# Designing a minibinder against a YD repeat protein

The target is a YD repeat protein from Thiotrichales, and the sequence used here may represent a single domain of it.

Target sequence: MENKNHEELIKKAIEAAETEKECAQILETHFKRLHGRKPSKRERAIINADAARAVSVVCDKKTGYIFINTSGRPHPQTEEIHIELKRRMPEDSLDKNKRPVEYCAEFKACNKALHSRHDAKMEDLIVATVLVSDGSPKERCENCKRTTEGAIVLTD

Starting binder: MLTEEQILKMARLASRLVFAAADQIMEFRLANGDDGDDDEEEEDELFDEADEFAEEYIKELMQ

A model of the two together, with the target as the first chain:
């Protein structure tokens, strides 16, 4: 019963996103109505200050459940690093700027997905990562290529 | 079962939701006297809140 609703709801969400021009107009109109103005240049700059800030969507293909995280420092109350990720982690960050492995959007979203089901495995996960600023696909960094090994990654 | 195309489009939806939620959270902070002088820690917290909004929104769509 509930299983048939996942496909219809996802179809509706995708239809809402397919018209980028209409979505942008809806969001801008909605913002102006709520705040009486368009976002300032400074407000937009704060959101785009890190041009590489990413968001990952992770789908557990056995349940259809969706998990979402942006890149950045994990919330202090975040669950422990799941064993599926921990055993794949490099000893030292492979990032040229030594950014911690756990700051990656893919890492954080996969961690939530792995904790959501007792027998979850990295191979159950489908990962798509895009830039927050414009929704363009973003390739996994060297850390995430290791930590998410086994997952299906759509945005490489 | 979600297709790869559907998941990619959901990622684009998530970026739009996160952007919009972060925009609204920043506006709320400015209205309450915050000077908007963000550092990396405040920016990360902003996007944590935006993540929660986006995930909850998508979950409601899937009900």
């Amino acid at each position: 019963m509930e299983n048939k609703n996942h496909e219809e709801l996802i179809k509706k969400a995708i239809e809402a996103a397919e018209t980028e021009k209409e979505c942008a107009q809806i969001l801008e109109t909605h913002f102006k109505r709520l705040h009486g103005r368009k976002p300032s240049k400074r407000e937009r700059a704060i959101i785009n200050a890190d041009a590489a800030r990413a968001v990952s969507v992770v789908c557990d293909k056995k349940t259809g459940y969706i998990f979402i995280n942006t890149s950045g420092r994990p919330h202090p109350q975040t669950e422990e690093i799941h064993i599926e990720l921990k055993r794949r982690m490099p000893e030292d960050s492979l990032d040229k700027n030594k950014r911690p492995v756990e700051y990656c959007a893919e890492f954080k979203a996969c961690n939530k997905a792995l904790h959501s089901r007792h027998d979850a495995k990295m191979e159950d996960l489908i990962v798509a990562t895009v830039l927050v600023s414009d929704g363009s696909p973003k390739e996994r960094c060297e850390n995430c290529k290791r930590t998410t090994e086994g997952a299906i990654v759509l945005t490489d | 079962m979600l297709t790869e195309e559907q998941i990619l489009k959901m990622a684009r939806l998530a970026s739009r939701l996160v952007f919009a939620a972060a925009d609204q959270i920043m506006e709320f902070r400015l209205a309450n006297g915050d000077d908007g002088d963000d550092d990396e820690e405040e920016e990360d917290e902003l996007f944590d809140e935006a993540d929660e909004f986006a995930e909850e929104y998508i979950k409601e769509l899937m009900q």

The binding site centers on target strands carrying the nonpolar residues V57, I66, I68 and V130. Target helices flank this surface, and nearby loops supply charged groups such as R37, R53 and R73. The binder has 63 residues and lays two helices, joined by an acidic loop, across the site.

All structures here are computational predictions, and every outcome is an assessment of the modelled interface, not a measurement. Each trial mutates the reference, meaning the best design so far, and is compared with it. Mutations always refer to the binder.

## Trial 1: I7->K, D38->K, F47->H

With I7->K, D38->K and F47->H, predicted affinity is far lower, and no reliable pose emerges. In the reference, binder I7 on helix 1 sits against target C59, I126 and L154, while binder F47 on helix 2 rests on target R53 and T70. Binder D38, in the loop, only grazes target I46. A charge in the greasy patch around position 7 is a plausible cause, but the other mutations may contribute.

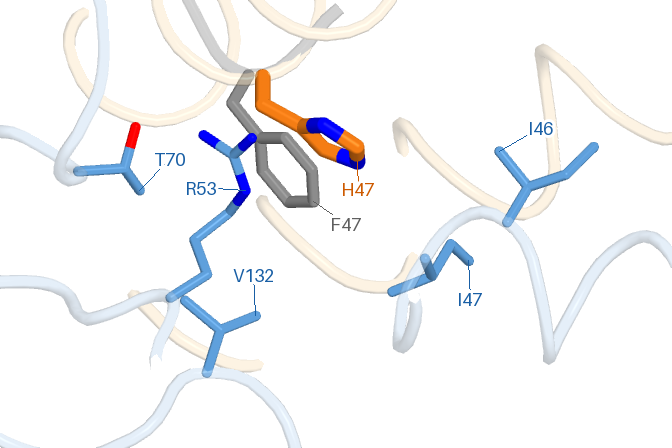
F47->H laid onto the reference pose near target I47, R53 and T70, with the old side chain gray, the new one orange and target residues blue. Dashes in these pictures mark polar contacts in a single prediction; the text follows the consensus of the predictions, so the two can differ.

## Trial 2: L8->A, V18->K, E41->R

L8->A, V18->K and E41->R lower predicted affinity sharply, leaving the binder without a dependable placement. Each could do harm. Alanine shortens the side chain that covers target L154, lysine puts a charge where valine touches target T70 and V132, and arginine replaces a salt bridge to target R73 with possible repulsion.

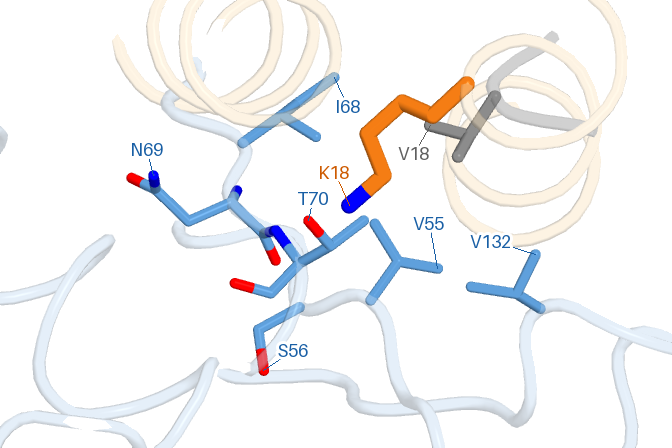
V18->K laid onto the reference pose, among target V55, I68, T70 and V132.

## Trial 3: L2->D, K9->H, S15->F

Predicted affinity falls steeply with L2->D, K9->H and S15->F, and the pose is uncertain. In the reference, binder L2 touches target I10, binder K9 forms a salt bridge with target E18, and binder S15 lies against target V132. Aspartate is a poor partner for isoleucine, histidine is mostly uncharged, and phenylalanine may not fit in a serine's space. Their effects cannot be separated.

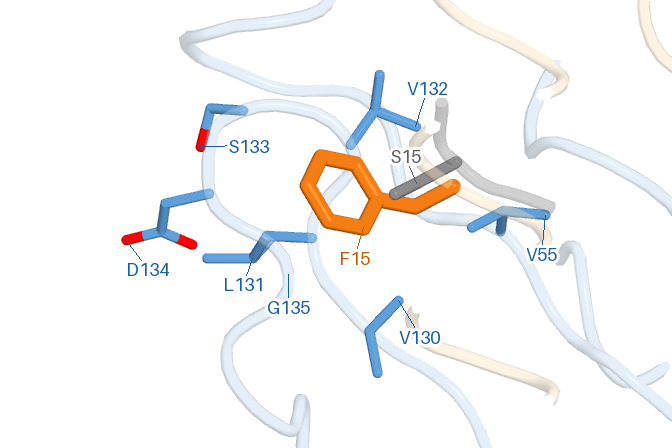
S15->F near target V55, V130 and V132.

## Trial 4: R16->S, E27->R, F47->I

The combination R16->S, E27->R and F47->I gives lower predicted affinity. Serine at 16 hardly reaches the target, whereas arginine lay against target E20 and C23. Arginine at 27 gives up the salt bridge to target R37 and finds no stable partner. Isoleucine at 47 keeps target R53 but loses T70. The pose moves, and helix 2 also loses its salt bridge from E41 to target R73, so the weakening appears spread over both helices.

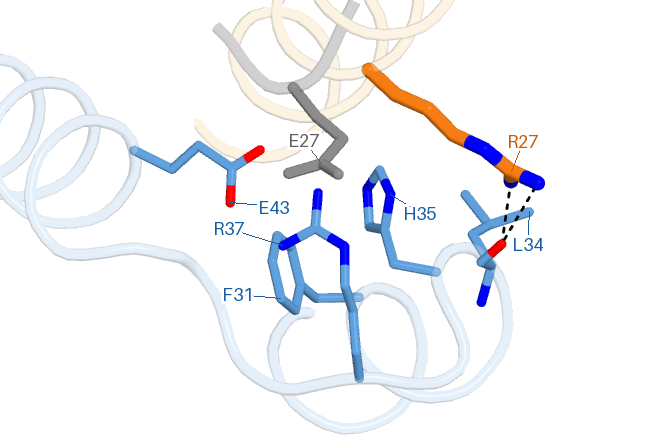
E27->R beside target H35, R37 and E43.

## Trial 5: D23->T

D23->T leaves predicted affinity about the same. The aspartate on helix 1 leans on target I47, and threonine only brushes it, while binder M1 picks up target G64. This position seems to contribute little in the starting pose. The mutation is not kept.

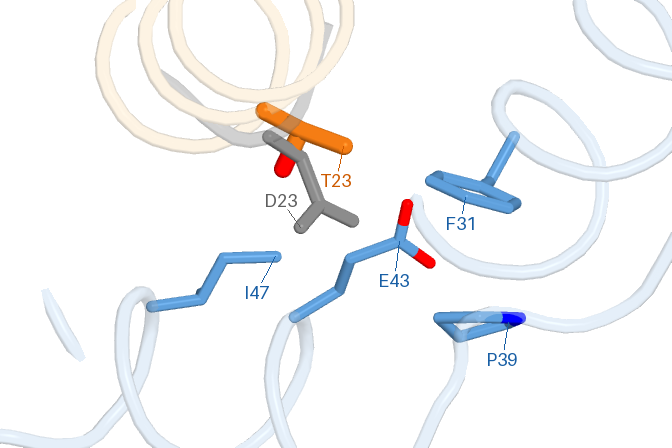
D23->T near target F31, P39 and I47.

## Trial 6: M10->E, E41->Q, Q63->E

After M10->E, E41->Q and Q63->E, predicted affinity is much lower, with no trustworthy pose. Binder M10 normally nestles against target I10 and I66, where a carboxylate would probably be costly to shield from water. Glutamine at 41 cannot form the salt bridge to target R73. Binder Q63 has no lasting contact, making the other two the likelier causes.

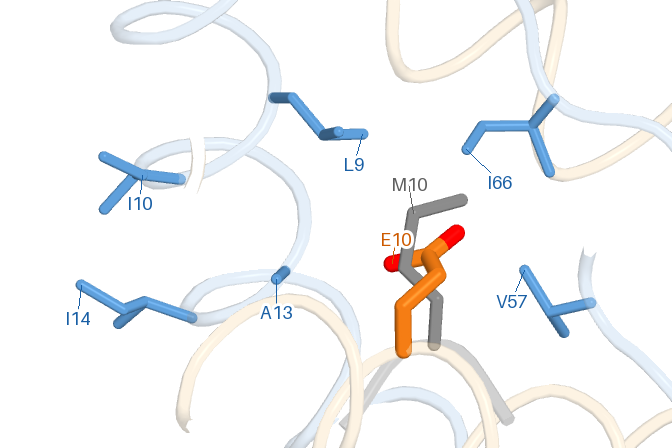
M10->E among target I10, I14, V57 and I66.

## Trial 7: F47->S

F47->S alone makes predicted affinity far lower, and the binder no longer docks convincingly. The phenylalanine ring offers a broad face to target R53 and T70, a surface that small, polar serine cannot replace. This ring probably helps anchor helix 2, and its removal may also have mattered in trial 1.

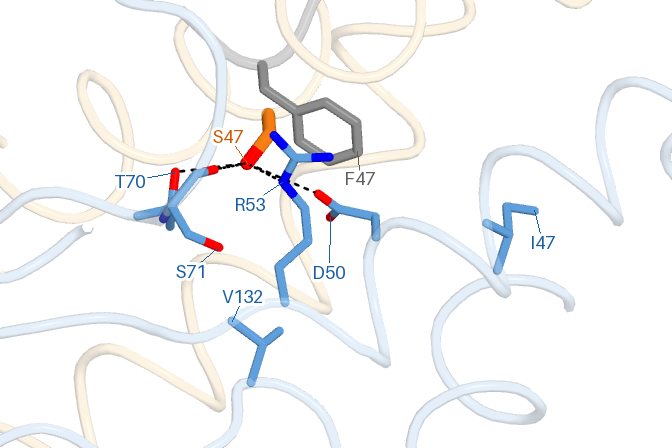
F47->S near target I47, R53 and T70.

## Trial 8: L30->H

Predicted affinity is essentially unchanged by L30->H. Leucine, late in helix 1, skims target R42 and E43. Histidine instead lies against target R37 and hydrogen-bonds to it. An exposed hydrogen bond competes with water, which may be why this one brings no clear benefit. Leucine stays.

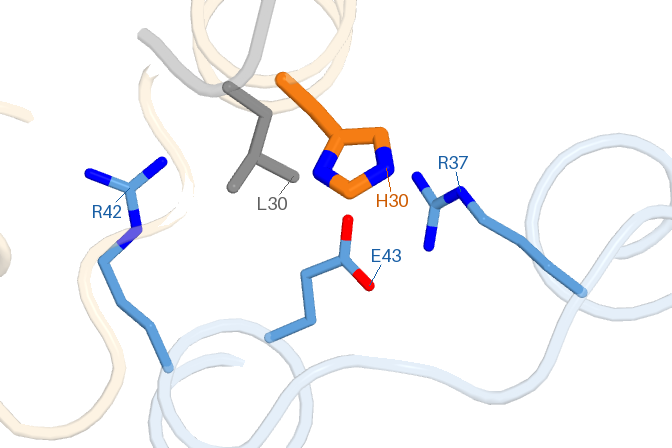
L30->H beside target R37, R42 and E43.

## Trial 9: F47->I

With F47->I by itself, predicted affinity is lower. Isoleucine still touches target R53 and T70, but the neighborhood rearranges. Binder E41 loses its salt bridge to target R73 and binder D44 leaves target G72, although binder E43 and L46 find new contacts. The penalty is milder than with serine, suggesting that nonpolar bulk does part of the job and the larger, flat ring does it better.

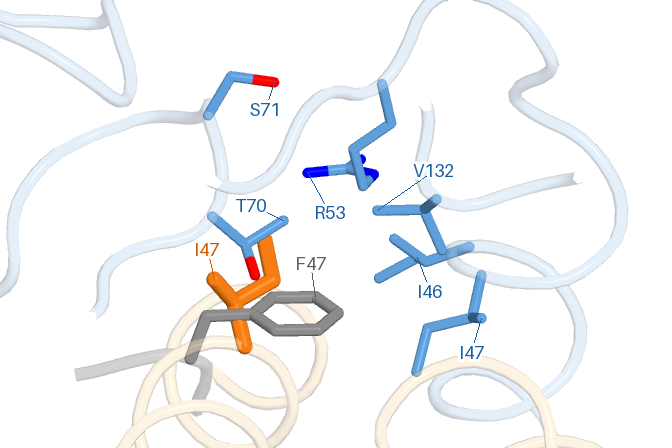
F47->I among target I47, R53 and T70.

## Trial 10: F47->I, E55->Q, L61->N

Combining F47->I, E55->Q and L61->N lowers predicted affinity. Isoleucine again touches target R53 and T70. Glutamine at 55 trades the salt bridge to target K112 for a hydrogen bond, and rests on target I68 without the former bond to its backbone. Asparagine at 61 scarcely reaches target A13, which leucine covered. Since F47->I alone gives a similar drop, the cost of the other two is unclear.

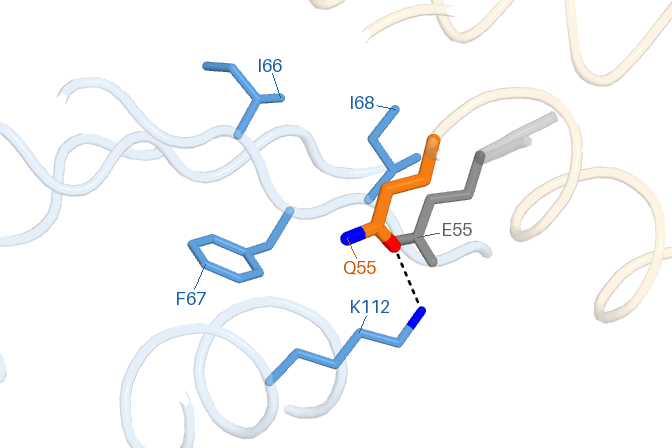
E55->Q near target F67, I68 and K112.

## Trial 11: A14->P

A14->P brings a large fall in predicted affinity, and no reliable pose remains. Binder A14 sits in the middle of helix 1, against target I68. Proline lacks the amide hydrogen needed for helical hydrogen bonding, so it probably distorts the helix just where it crosses the target's strands.

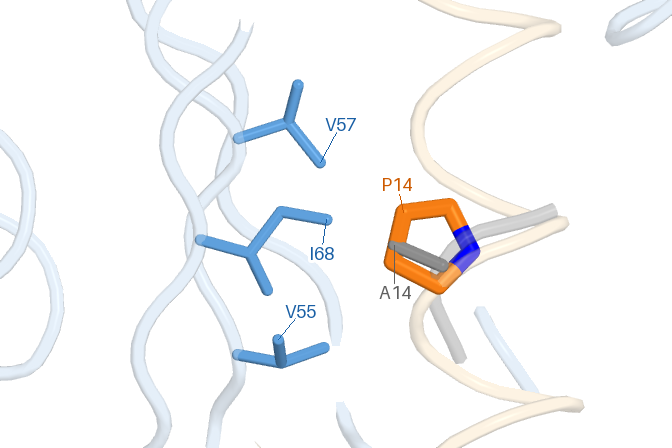
A14->P facing target V55, V57 and I68.

## Trial 12: D51->S

Predicted affinity is far higher with D51->S. The aspartate on helix 2 lies against target N69 and T70, hydrogen-bonding to both the side chain and backbone of T70. Serine gives up those bonds and sits against target I68 and N69. Meanwhile, binder F47 gains a backbone hydrogen bond to target T70, and binder D48 bonds to target N69.

A small, neutral side chain probably lets the helix settle against the strand without burying a charge. A residue can therefore form hydrogen bonds and still hold a design back. This variant becomes the reference.

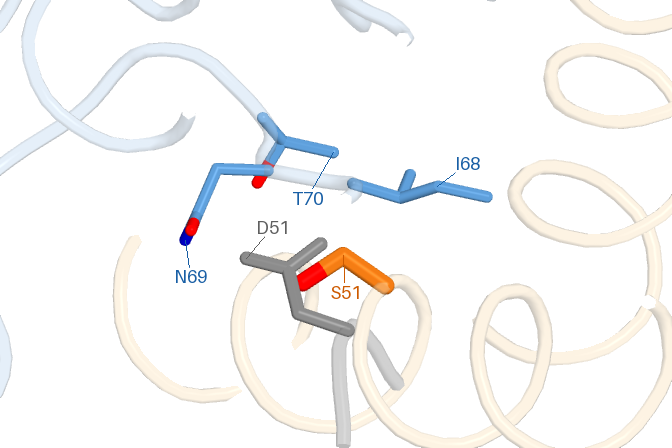
D51->S against target I68, N69 and T70.

## Trial 13: D37->E, L46->I, M62->L

Together, D37->E, L46->I and M62->L raise predicted affinity. Their own contacts explain little: glutamate at 37 just reaches target K41, position 46 has no stable partner before or after, and leucine at 62 touches target I66 less than methionine did. The pose shifts, however, and binder D38 and E42 form salt bridges with target R44 and K41, respectively. The gain may come from that repositioning. All three mutations carry forward.

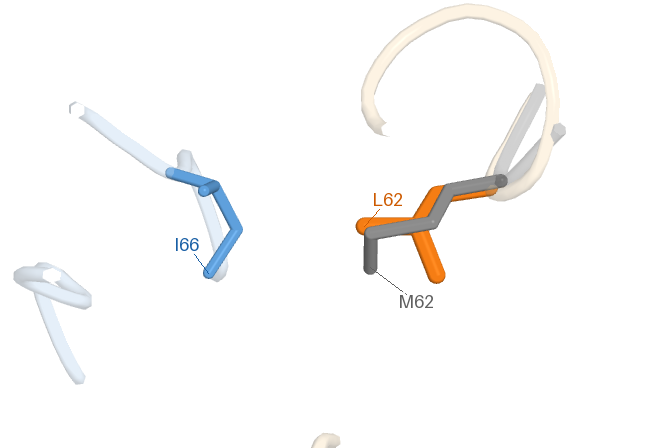
M62->L beside target I66, with the old binder laid onto the new pose.

## Trial 14: L13->A, V18->A, L61->I

L13->A, V18->A and L61->I give lower predicted affinity. Positions 13 and 61 have no persistent contacts in the reference; now alanine grazes target A13 and A17, and isoleucine meets target L9 and A13. Position 18, though, loses target V132 and nearly loses T70. The binder moves, breaking the salt bridges from its D23 and E27 to target R42. A gap left by valine is a reasonable, unproven explanation.

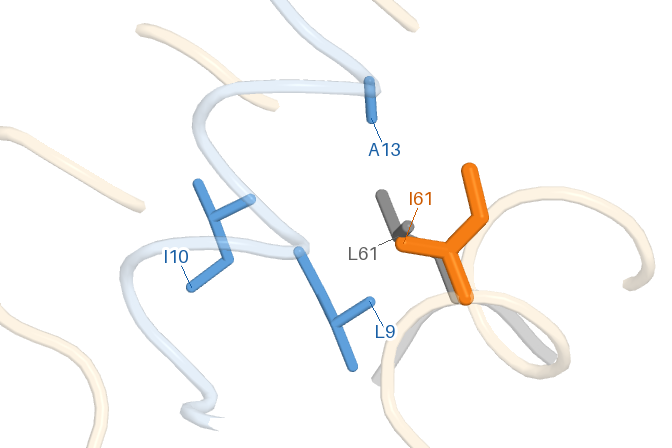
L61->I near target L9, I10 and A13, with the old binder laid onto the new pose.

## Trial 15: D34->G, D38->V, K59->R

With D34->G, D38->V and K59->R, predicted affinity is higher. The loop mutations remove salt bridges to target K41 and R44, and neither new residue holds a contact. On helix 2, lysine at 59 hardly reached target I66, whereas arginine lies against target Y65 and hydrogen-bonds to the I66 backbone. The pose shifts, and binder E43 pairs with target R53, though it also approaches the like-charged target D50.

Arginine's hold on the strand may outweigh the exposed salt bridges, but its share is not isolated. All three mutations enter the reference.

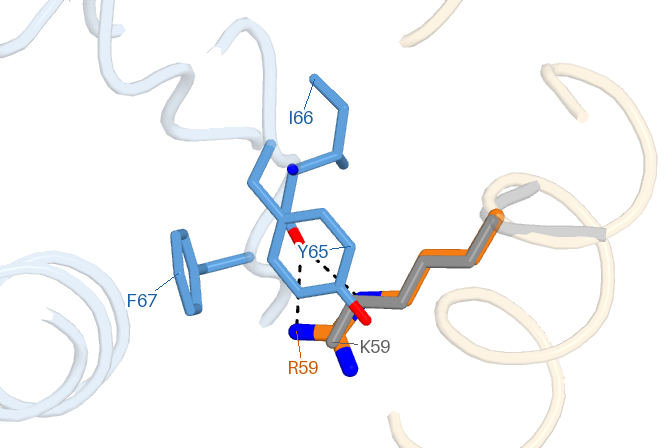
K59->R alongside target Y65, I66 and F67, with the old binder laid onto the new pose.

## Trial 16: A20->E, E27->A, F53->I

A20->E, E27->A and F53->I make little difference to predicted affinity. Alanine at 27 drops the salt bridge to target R42, while glutamate at 20 keeps target L27, adds C23 and pairs with R44. Isoleucine at 53 retains target H30 but exchanges L27 for L34. Gains and losses may simply cancel, and the reference stands.

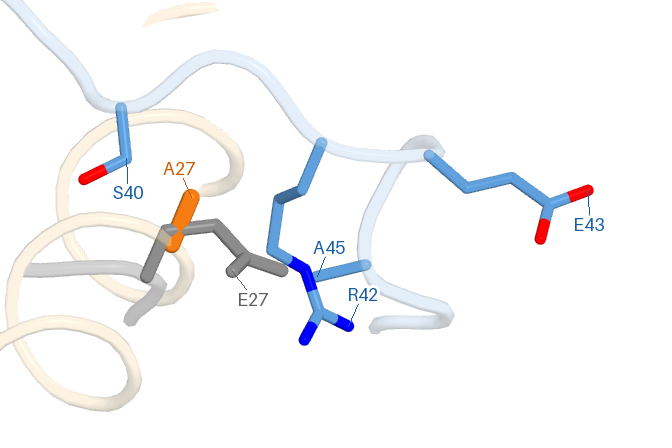
E27->A near target S40, R42 and E43.

## Trial 17: A11->K, L13->M, E27->K

Predicted affinity is much lower with A11->K, L13->M and E27->K. Binder A11 fits against target V57, A128 and V130; lysine loses V57 and extends to target T155, bringing bulk and charge into a nonpolar patch. Methionine at 13 makes firmer contact with target A17. Lysine at 27 loses the salt bridge to target R42 and sits near the positive target R37. Binder I58 also leaves target I68. Either lysine, or both, could account for the drop.

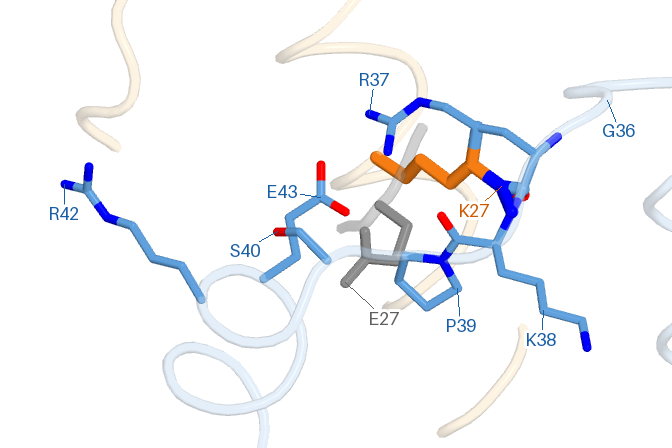
E27->K near target R37, R42 and E43.

## Trial 18: L17->Y

L17->Y leaves predicted affinity roughly level. Leucine on helix 1 only skirts target I26, while tyrosine lies against target I14, A17 and E18 in a shifted pose. The added contacts bring no clear advantage, for reasons they do not reveal, and leucine is retained.

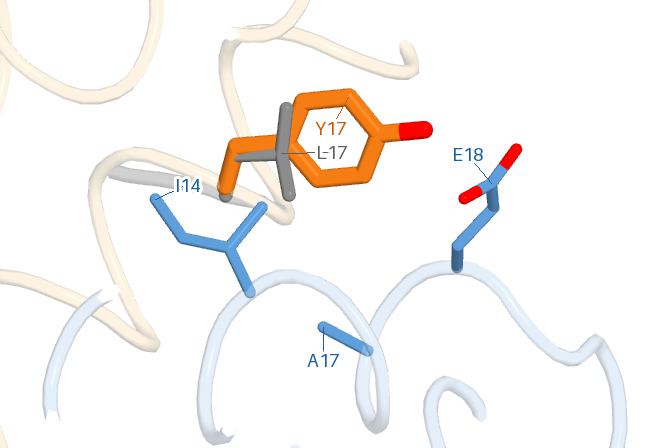
L17->Y near target I14, A17 and E18, with the old binder laid onto the new pose.

## The resulting design

The best design overall is that of trial 15, carrying D34->G, D37->E, D38->V, L46->I, D51->S, K59->R and M62->L. Its interface is confidently modelled, and its predicted affinity is far higher than the starting binder's.

Final binder: MLTEEQILKMARLASRLVFAAADQIMEFRLANGGDGEVDEEEEDEIFDEASEFAEEYIRELLQ

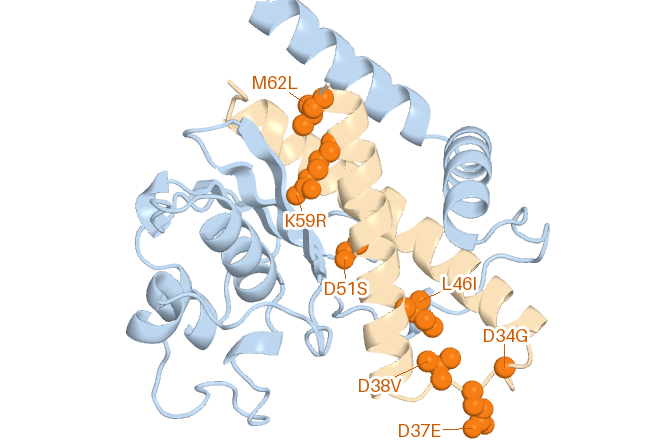
The whole final complex, with the target pale blue, the binder pale orange and side chains that differ from the start as orange spheres.

## What this target wants from a binder

The predictions favor an intact helix 1 with a largely nonpolar face: binder I7 against target C59, I126 and L154, binder M10 against target I66, and binder V18 against target T70 and V132. Small residues seem to suit binder positions 11, 14 and 15, which lie close to the target. Apart from position 14, this evidence comes from combined mutations.

On helix 2, the clearest preferences are phenylalanine at binder position 47, against target R53 and T70, and small, neutral serine at 51, beside target N69. The best model also places acidic binder residues 41, 43 and 44 toward target R53 and R73, binder E55 toward target K112, and binder R59 along the backbone of target I66.

The predictions argue against proline in the middle of helix 1, shrinking binder F47 and restoring aspartate at 51. More tentatively, they disfavor charges on the nonpolar face and positive residues at binder positions 27 and 41, which face target arginines. Extra contacts at the rim, as at binder positions 17 and 30, do not by themselves raise predicted affinity.